Target, an HTH arsR-type domain-containing protein from Actinomycetes: MQFQSPEEYKVEVFRALGDPIRLDIMSRMIHSEEVACTDLERILPVSKSTISYHIKVLSGAGLVHVRKEGRNYFYRARRDIIDEHLPGLQDLIDAPR

Starting antibody Fv, numbered sequentially along each chain: VH: EVQLVQSGAEVKKPGESLKISCKGSGYDFTDYFTHWVRQAPGQRLEWMGSINTDTGKPAYNQKFKDRFVFSLDTSVSTAYLQISSLKAEDTAVYYCARLQSISKSYWGQGTTVTVSS VL: DIQMTQSPSSVSASVGDRVTITCSASQGVRRYVNWYQQKPGKAPKLLIYHANFLQSGVPSRFSGSGSGTDFTLTISSLQPEDFATYYCQYPYYGSWTFGGGTKLEIK

The two are predicted to dock like this:
């Protein structure tokens, strides 16, 4: 992951998380190792194309990794990026309270 | 077909060491953490910790940060649990597990460890 | 640290009965509780994920509900193959916390 500056990266992260659907997606990933697109289709009240759009925004901010297996898409939080550059973001998103 | 196959049952004496293996097949081994779970006879499932199979970095439940070591051999898609200075309390079934998605989990068959004089 | 407390620790019930098992979290966990079934000598099997979604192949007599701190697993009409121990689980950022288990026995 290549970032121009820590401040520029934080801005991109806040932009990517500034949506209730993307926060829900990230919360699901925090509470799983990996999330299938089909799981999100079952859980979220939005189309597959809308899910793909939101994943693209999160991936563009370096928060999500996308894996394709045949016709199926799988998503996971970039815990490596979060732990190194955004420590504690998982708690901000959805810690137990 | 995703499978996790564990090494066989162990009978040991206190003070000895052992190493349990968990071989993953049917998936890219380094794409998924391997988790370790203990279950003493008649007791609850206890999460012991996990290992990042890409980096080799372990994360331990605080209860298991002494005498328990997770390791890997990625060339044979295998995770290991090493237990040193065995105690009678270590008598349990030890499971390895991984998840693919929130709706799927995969578990090894378990390795029964008996520690007795 | 999150604690998951199950009750009852054991249930004795007859085939056809409705059985309810509860799980309480020490802090709010929204809906992120999974339920596992474990038969003697076998690895646990995922039944329900994120409170109320049934795993593929799980019979519809199993259902889950709850959010926040209080969660239930319900078997609407108990079958002989349902005798097992049931565990709730809270997964968070790669860590797992299991409840104490509920052993379901035939009466």
């Amino acid at each position: 992951m290549q970032f121009q500056s820590p401040e520029e990266y934080k801005v991109e992260v806040f932009r990517a998380l500034g949506d209730p659907i993307r926060l829900d997606i990230m919360s699901r990933m925090i509470h799983s190792e990996e999330v299938a697109c089909t799981d999100l289709e079952r859980i979220l009240p939005v189309s597959k194309s809308t899910i793909s759009y939101h994943i693209k925004v999160l991936s563009g901010a370096g928060l999500v990794h996308v894996r394709k297996e045949g016709r199926n898409y799988f998503y996971r939080a970039r815990r490596d990026i979060i732990d190194e550059h955004l420590p504690g973001l998982q708690d901000l998103i959805d810690a137990p309270r | 077909e995703v499978q996790l196959v564990q090494s066989g049952a162990e009978v040991k004496k206190p003070g000895e060491s052992l190493k349990i293996s968990c071989k993953g097949s049917g998936y890219d081994f380094t794409d998924y953490f391997t988790h370790w779970v203990r279950q003493a006879p008649g007791q609850r499932l206890e999460w012991m910790g996990s290992i990042n199979t890409d980096t080799g970095k372990p994360a331990y439940n605080q209860k298991f940060k002494d005498r328990f070591v997770f390791s890997l051999d990625t060339s044979v898609s295998t995770a290991y649990l090493q237990i040193s200075s065995l105690k009678a309390e270590d008598t349990a079934v030890y499971y390895c597990a991984r998840l693919q998605s929130i709706s799927k989990s995969y578990w090894g068959q378990g390795t029964t460890v008996t520690v007795s004089s | 640290d999150i604690q998951m407390t199950q009750s009852p620790s054991s249930v004795s019930a007859s085939v056809g009965d409705r059985v309810t098992i509860t799980c309480s979290a020490s802090q709010g966990v929204r809906r992120y509780v999974n339920w596992y079934q474990q038969k003697p000598g076998k690895a646990p099997k995922l039944l329900i994920y994120h409170a109320n979604f049934l795993q593929s192949g799980v019979p519809s007599r199993f259902s889950g509900s709850g959010s926040g701190t209080d969660f239930t697993l319900t078997i609407s009409s108990l079958q002989p193959e349902d005798f097992a121990t049931y565990y709730c689980q809270y997964p968070y950022y790669g860590s797992w916390t299991f409840g104490g288990g509920t052993k379901l026995e035939i009466k």

All structures here are models, and every effect on binding is a prediction drawn from them, not a measurement.

## Variant 1

Heavy S103Y leaves predicted affinity about the same. In CDR-H3, the serine's hydrogen bond to target Asp39 gives way to one from tyrosine to target Thr38, and heavy Asp31 gains a salt bridge with target Arg76. These changes may balance out, and the mutation is not kept.

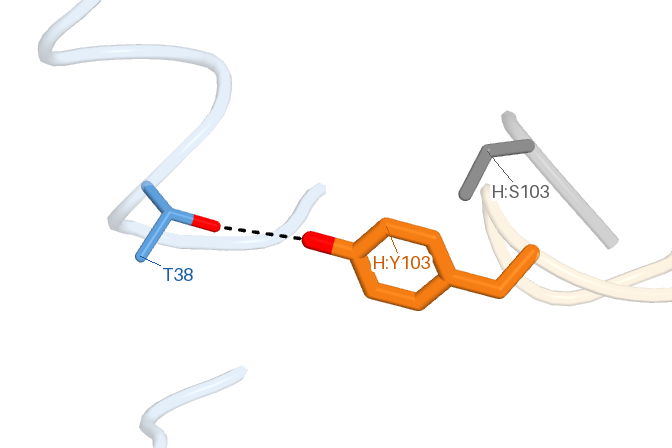
Heavy S103Y near target Thr38, with the old binder overlaid on the new pose, the old side chain gray, the new one orange and target residues blue. Only one of the repeated predictions is pictured each time, with dashes for its possible hydrogen bonds; the text counts only contacts that most of the models share.

## Variant 2

Heavy F33Y is expected to give a weaker binder. Either ring at this CDR-H1 position packs against target Glu33, with the same backbone hydrogen bond. The cost may lie elsewhere, as light Arg30 loses its salt bridge with target Asp94.

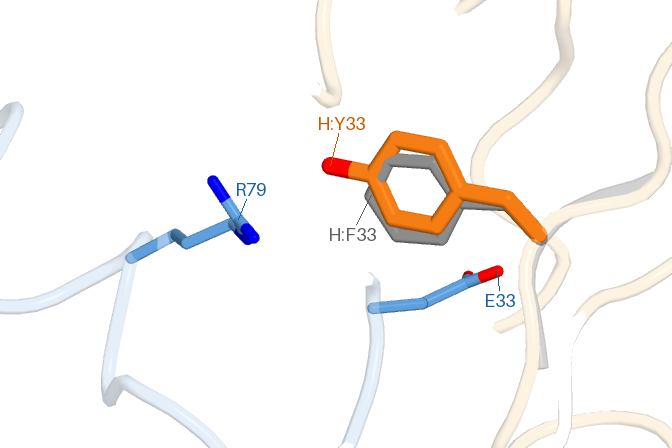
Heavy F33Y with target Glu33 and Arg79.

## Variant 3

Together, heavy L99Y, light R30D and light G94E are computed to be highly unfavorable. The model cannot place this antibody reliably. R30D puts an acid where CDR-L1 paired with target Asp94, so repulsion is plausible, but the other mutations, at positions that only grazed the target, may contribute.

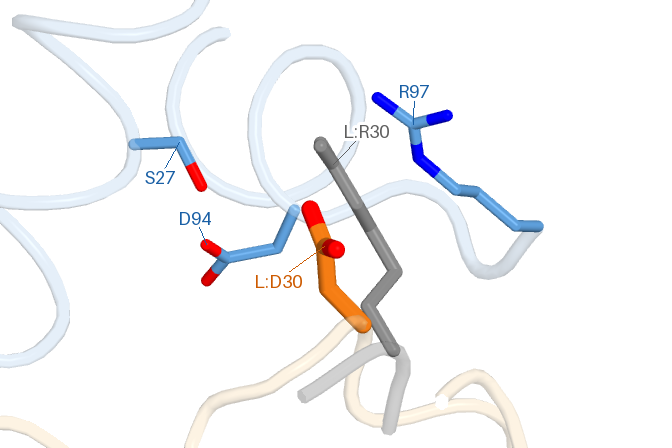
Light R30D with target Ser27, Asp94 and Arg97.

## Variant 4

With light Y93E, the antibody is much less likely to bind, by the model, and its pose is uncertain. This CDR-L3 tyrosine lay against target Ile30, Arg79, Asp83 and Gln90, hydrogen bonding to Asp83. Glutamate probably lacks the surface to replace the ring and brings negative charge near that aspartate.

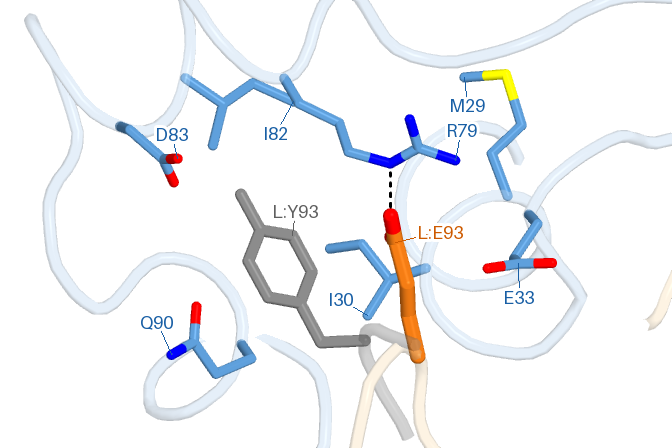
Light Y93E among target residues including Ile30, Arg79 and Asp83.

## Variant 5

Predicted affinity is far lower with heavy I102L, light Y90L and light G94R. No dependable pose emerges. Leucine reshapes the CDR-H3 side chain that packed on target Val35 and Asp39, while light position 90 loses the ring and hydroxyl that engaged target His31. The mutations' separate effects are unknown.

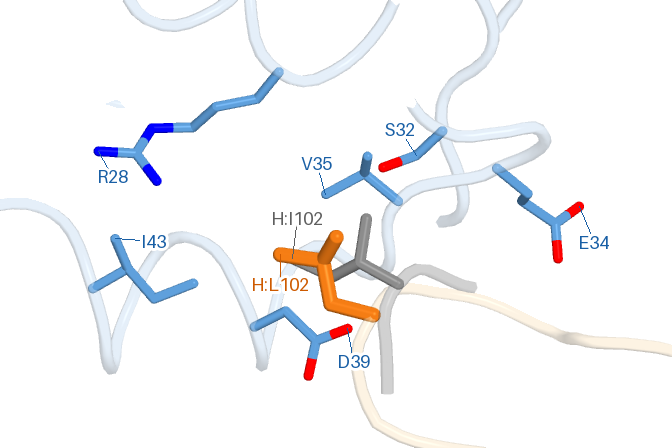
Heavy I102L near target Glu34, Val35 and Asp39.

## Variant 6

Light F53V makes no appreciable difference to predicted affinity. The smaller CDR-L2 side chain gives up its packing on target Ile43, while heavy Leu99 gains contact with target Glu33. The ring seems dispensable here, but the working design retains it.

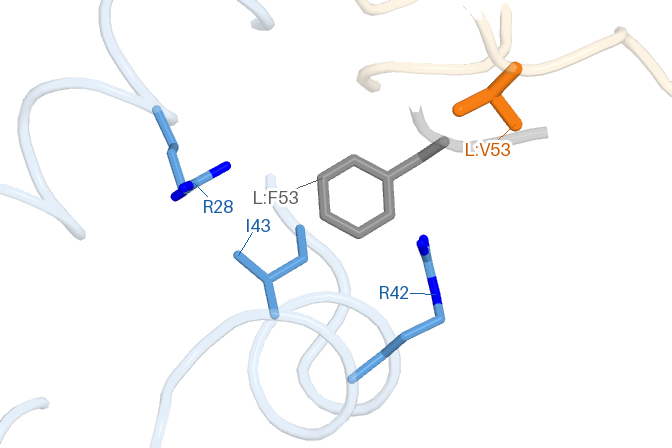
Light F53V with target Arg28, Arg42 and Ile43.

## Variant 7

Light G28W, Y49Q and Y93H are expected to make a much weaker binder. Its placement is unresolved. The mutations add bulk where the CDR-L1 backbone bonded to target Arg97, replace a framework tyrosine bonded to target Arg42, and shrink the ring against target Ile30. Any of these could matter.

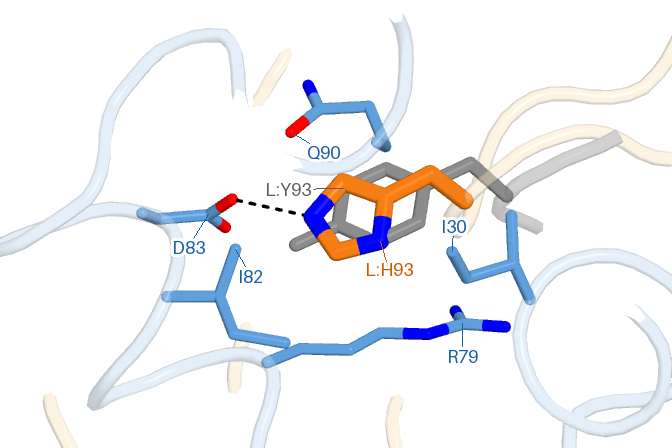
Light Y93H near target Ile30, Arg79 and Asp83.

## Variant 8

Light G94T alone is computed to be strongly unfavorable. The pose becomes unreliable, although the glycine merely brushed target Arg79. Contacts do not explain this; CDR-L3 may need glycine's flexibility or small size beside light Tyr93.

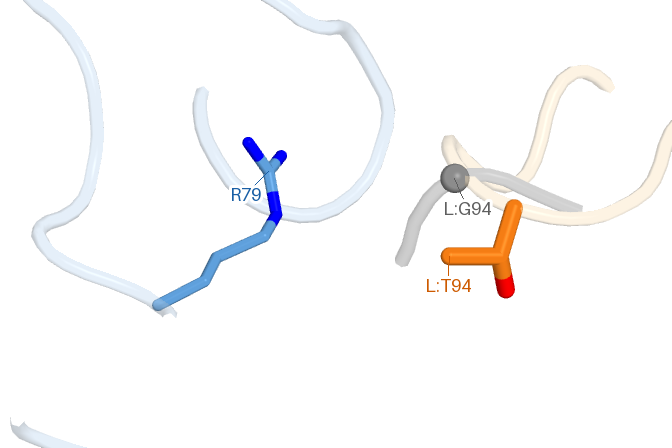
Light G94T with target Arg79.

## Variant 9

Heavy S101T and I102G with light Y93H make binding far less likely, by the model. No clear pose is found. Threonine adds a branch near target Glu34, glycine removes the packing on target Val35, and histidine replaces the tyrosine bonded to target Asp83. Y93H recurs from variant 7, again without being isolated.

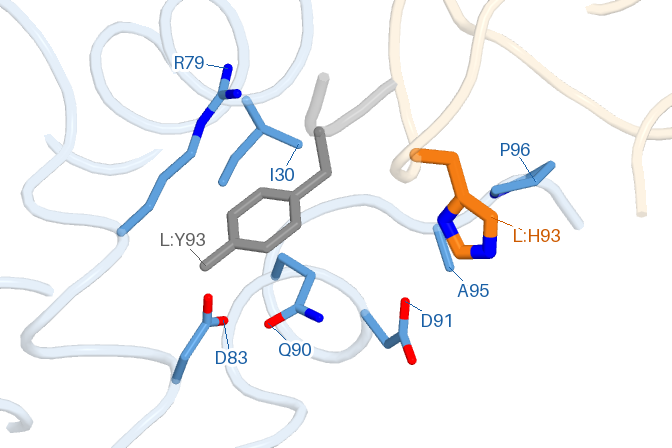
Light Y93H, overlaid on the earlier design's pose, near target Ile30, Arg79 and Asp83.

## Variant 10

For light L54Y, predicted affinity is essentially unchanged. The CDR-L2 leucine only skimmed target Arg42, and tyrosine finds no lasting partner, so this side chain probably matters little. The starting antibody remains the working design.

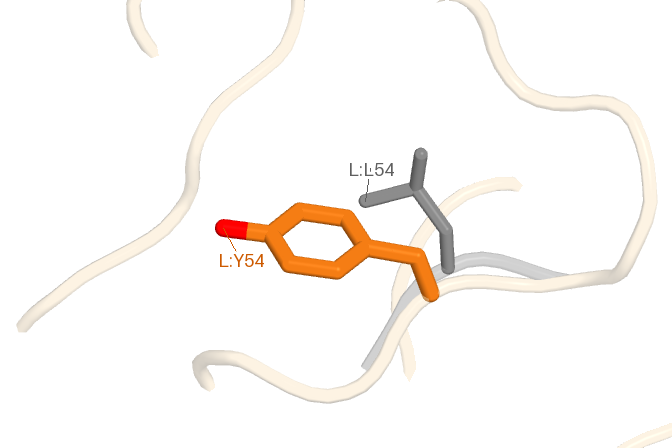
Light L54Y, with no target residue close enough to draw.

## Variant 11

Predicted affinity is higher with heavy I102S. Serine gives up the packing on target Val35 and Asp39 and the backbone bonds to target Ser32 and Glu34. Meanwhile, heavy Asp31 forms a salt bridge with target Arg76, and heavy Thr30 a backbone bond to target Arg79. CDR-H1 may settle more closely, though similar gains brought no benefit in variant 1. This becomes the working design.

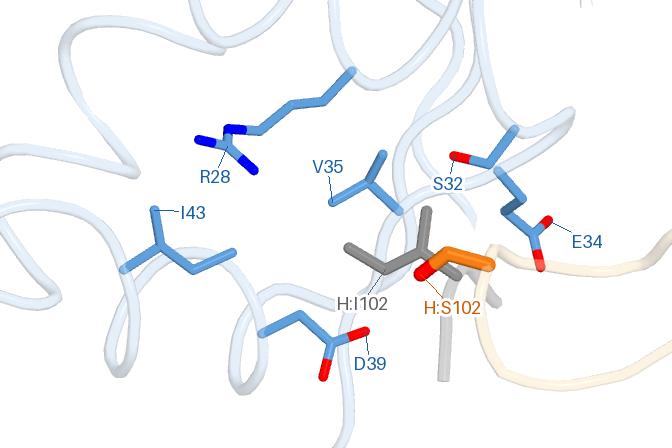
Heavy I102S near target Glu34, Val35 and Asp39.

## Variant 12

Light Y90I is expected to yield a far weaker binder. The model leaves its position in doubt. The CDR-L3 tyrosine hydrogen bonded to target His31 and packed on both His31 and target Pro96; a short, branched side chain probably cannot cover that surface.

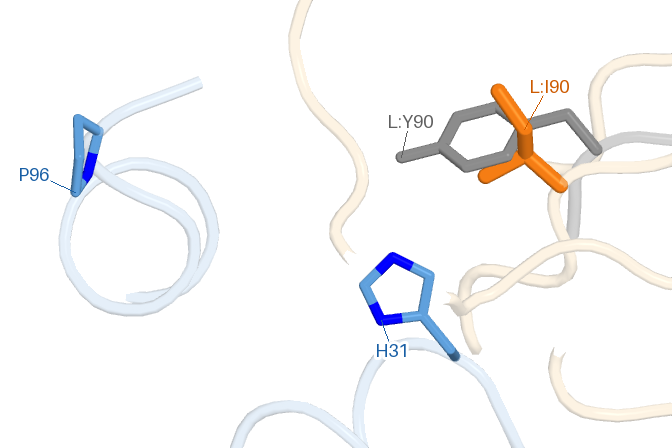
Light Y90I with target His31 and Pro96.

## Variant 13

The combination of heavy D31R, light H50E and light Y90W is computed to be favorable. In CDR-L2, light Glu50 trades histidine's contacts with target His31 for a salt bridge with target Arg28. Light Trp90 keeps the packing on target Pro96 but loses His31. Heavy Arg31 hydrogen bonds to target His65, although it replaces the salt bridge to target Arg76 with nearby like charges.

The new charge pair is a plausible benefit, but no mutation can be credited individually. All three enter the working design.

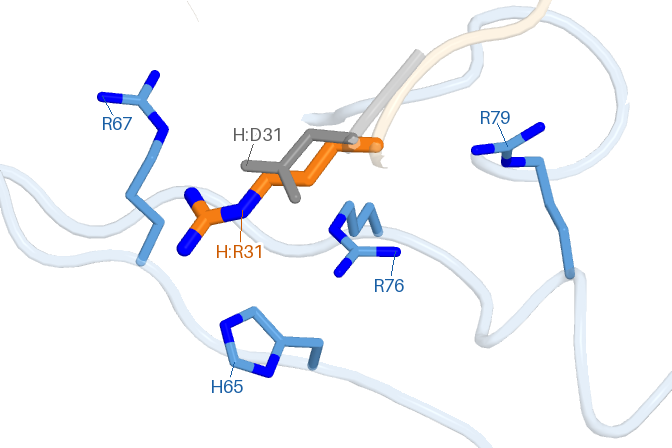
Heavy D31R with target His65, Arg67, Arg76 and Arg79.

## Variant 14

Heavy S101T with light Y49F and Y93R gives much lower predicted affinity. Heavy Thr101 gains a hydrogen bond to target Asp39, and light position 49 moves its packing from Asp39 to target Arg42. Light Arg93 forms salt bridges with target Asp83 and Asp91 but loses the tyrosine's packing on target Arg79 and Ile82. CDR-H1 also lets go of Arg79. The new polar contacts apparently cannot offset these losses.

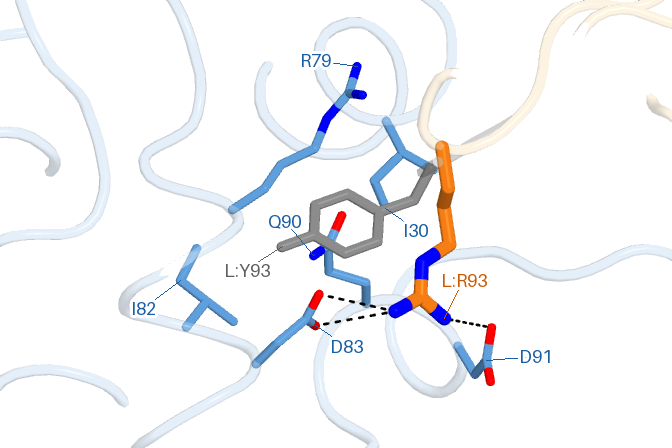
Light Y93R near target Arg79, Ile82, Asp83 and Asp91.

## Variant 15

With light Y32W, F53T and W90Y, the model rates binding as much less likely. It reaches no trustworthy pose. Tryptophan removes the CDR-L1 hydroxyl that bonded to target Ser27 and could crowd target Arg28 and His31. Threonine removes the ring on target Arg42 and Ile43. Earlier designs tolerated light Val53 and Tyr90, which casts suspicion on Y32W without proving it responsible.

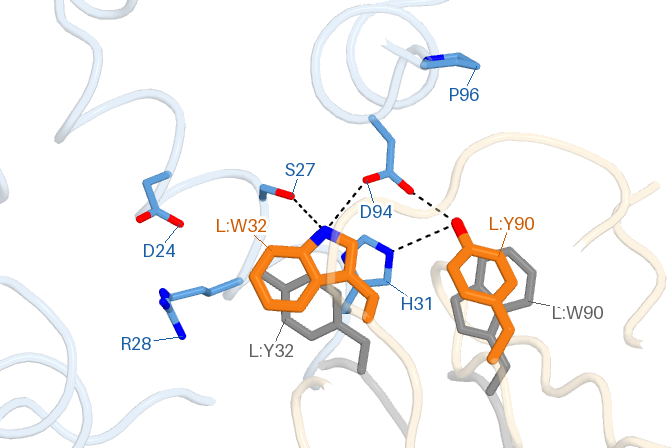
Light Y32W and W90Y near target Ser27, Arg28, His31 and Pro96.

## Variant 16

Light Y92K is computed to be very unfavorable. Lysine makes a salt bridge with target Asp94, but gives up the CDR-L3 tyrosine's packing on target Ile30, His31 and Gln90 and its hydrogen bond to target Asp91. CDR-H1 again loses target Arg79. A flexible charged chain seems a poor substitute for this broad ring.

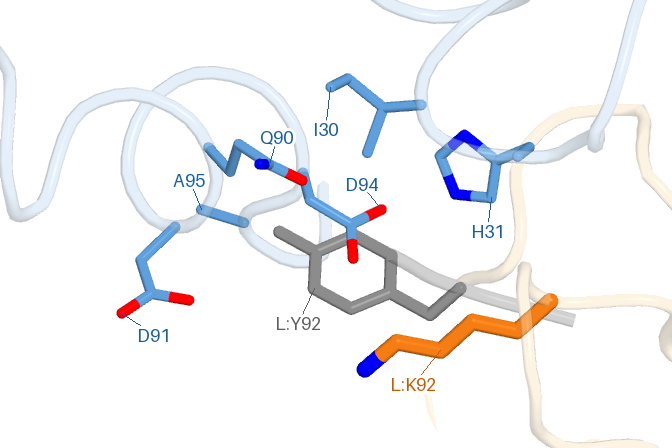
Light Y92K near target Ile30, His31, Asp91 and Asp94.

## Variant 17

Heavy S102I, a reversal of variant 11, is expected to give a stronger binder. The pose shifts, and where serine made little contact, isoleucine packs on target Arg28, Val35, Asp39 and Ile43. Heavy Ser101 gains contacts with target Val35 and Ala36, while CDR-H1 releases target Arg79. The mutations from variant 13 may let isoleucine fit better than it first did. It is carried forward.

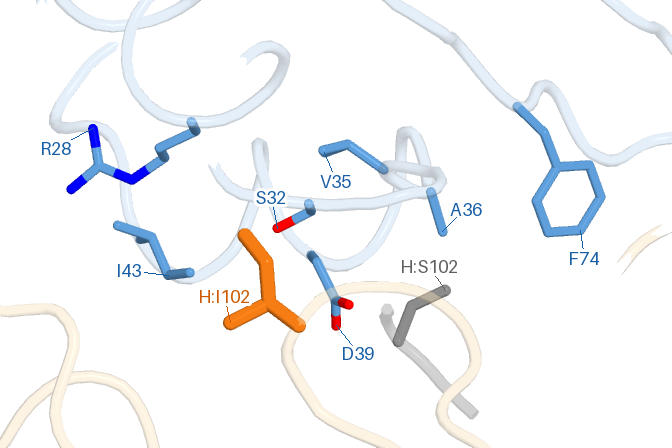
Heavy S102I near target Arg28, Val35, Asp39 and Ile43.

## Final design

Variant 17 is the best overall, with predicted affinity far higher than at the start and a confidently modeled interface. Its net mutations are heavy D31R, light H50E and light Y90W.

Final sequence: VH: EVQLVQSGAEVKKPGESLKISCKGSGYDFTRYFTHWVRQAPGQRLEWMGSINTDTGKPAYNQKFKDRFVFSLDTSVSTAYLQISSLKAEDTAVYYCARLQSISKSYWGQGTTVTVSS VL: DIQMTQSPSSVSASVGDRVTITCSASQGVRRYVNWYQQKPGKAPKLLIYEANFLQSGVPSRFSGSGSGTDFTLTISSLQPEDFATYYCQWPYYGSWTFGGGTKLEIK

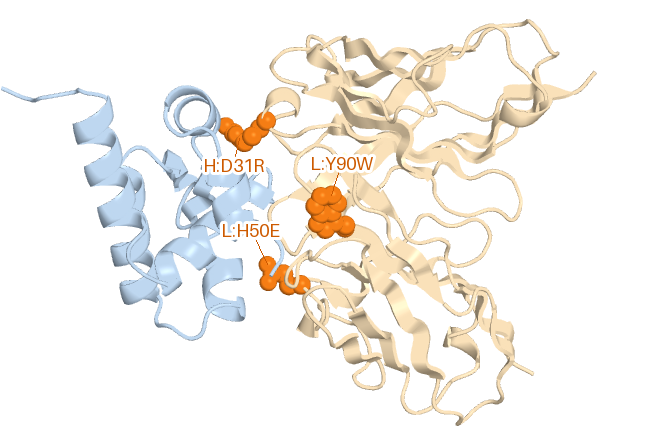
The final complex, with the target pale blue, the binder pale orange and side chains that differ from the start as orange spheres.

## What the predictions favor

Around target His31, the predictions favor aromatic side chains. Light Tyr32, Trp90 and Tyr92 all pack on it in the final model, while light Tyr93 bonds to its backbone and lies against target Glu33 and Arg79. Light Gly94 appears best left alone.

The target stretch from Glu33 to Asp39 suits a mix of rings and small polar groups: heavy Phe33 on Glu33, heavy Tyr32 on Glu34, and heavy Ser101 and Ser103 bonding to Asp39. Hydrophobic heavy Ile102 fits against target Val35 and Ile43, though its advantage over serine depends on the surrounding design.

Acidic light Glu50 complements target Arg28, and light Tyr49 and Phe53 cover target Arg42. Glu50 and heavy Arg31 are supported only as part of a combination, and the latter still sits near positive target Arg67 and Arg76.

The predictions argue against a hydroxyl on heavy Phe33, a small aliphatic residue at light position 90, and charged replacements for light Tyr92 or Tyr93, even when those create salt bridges.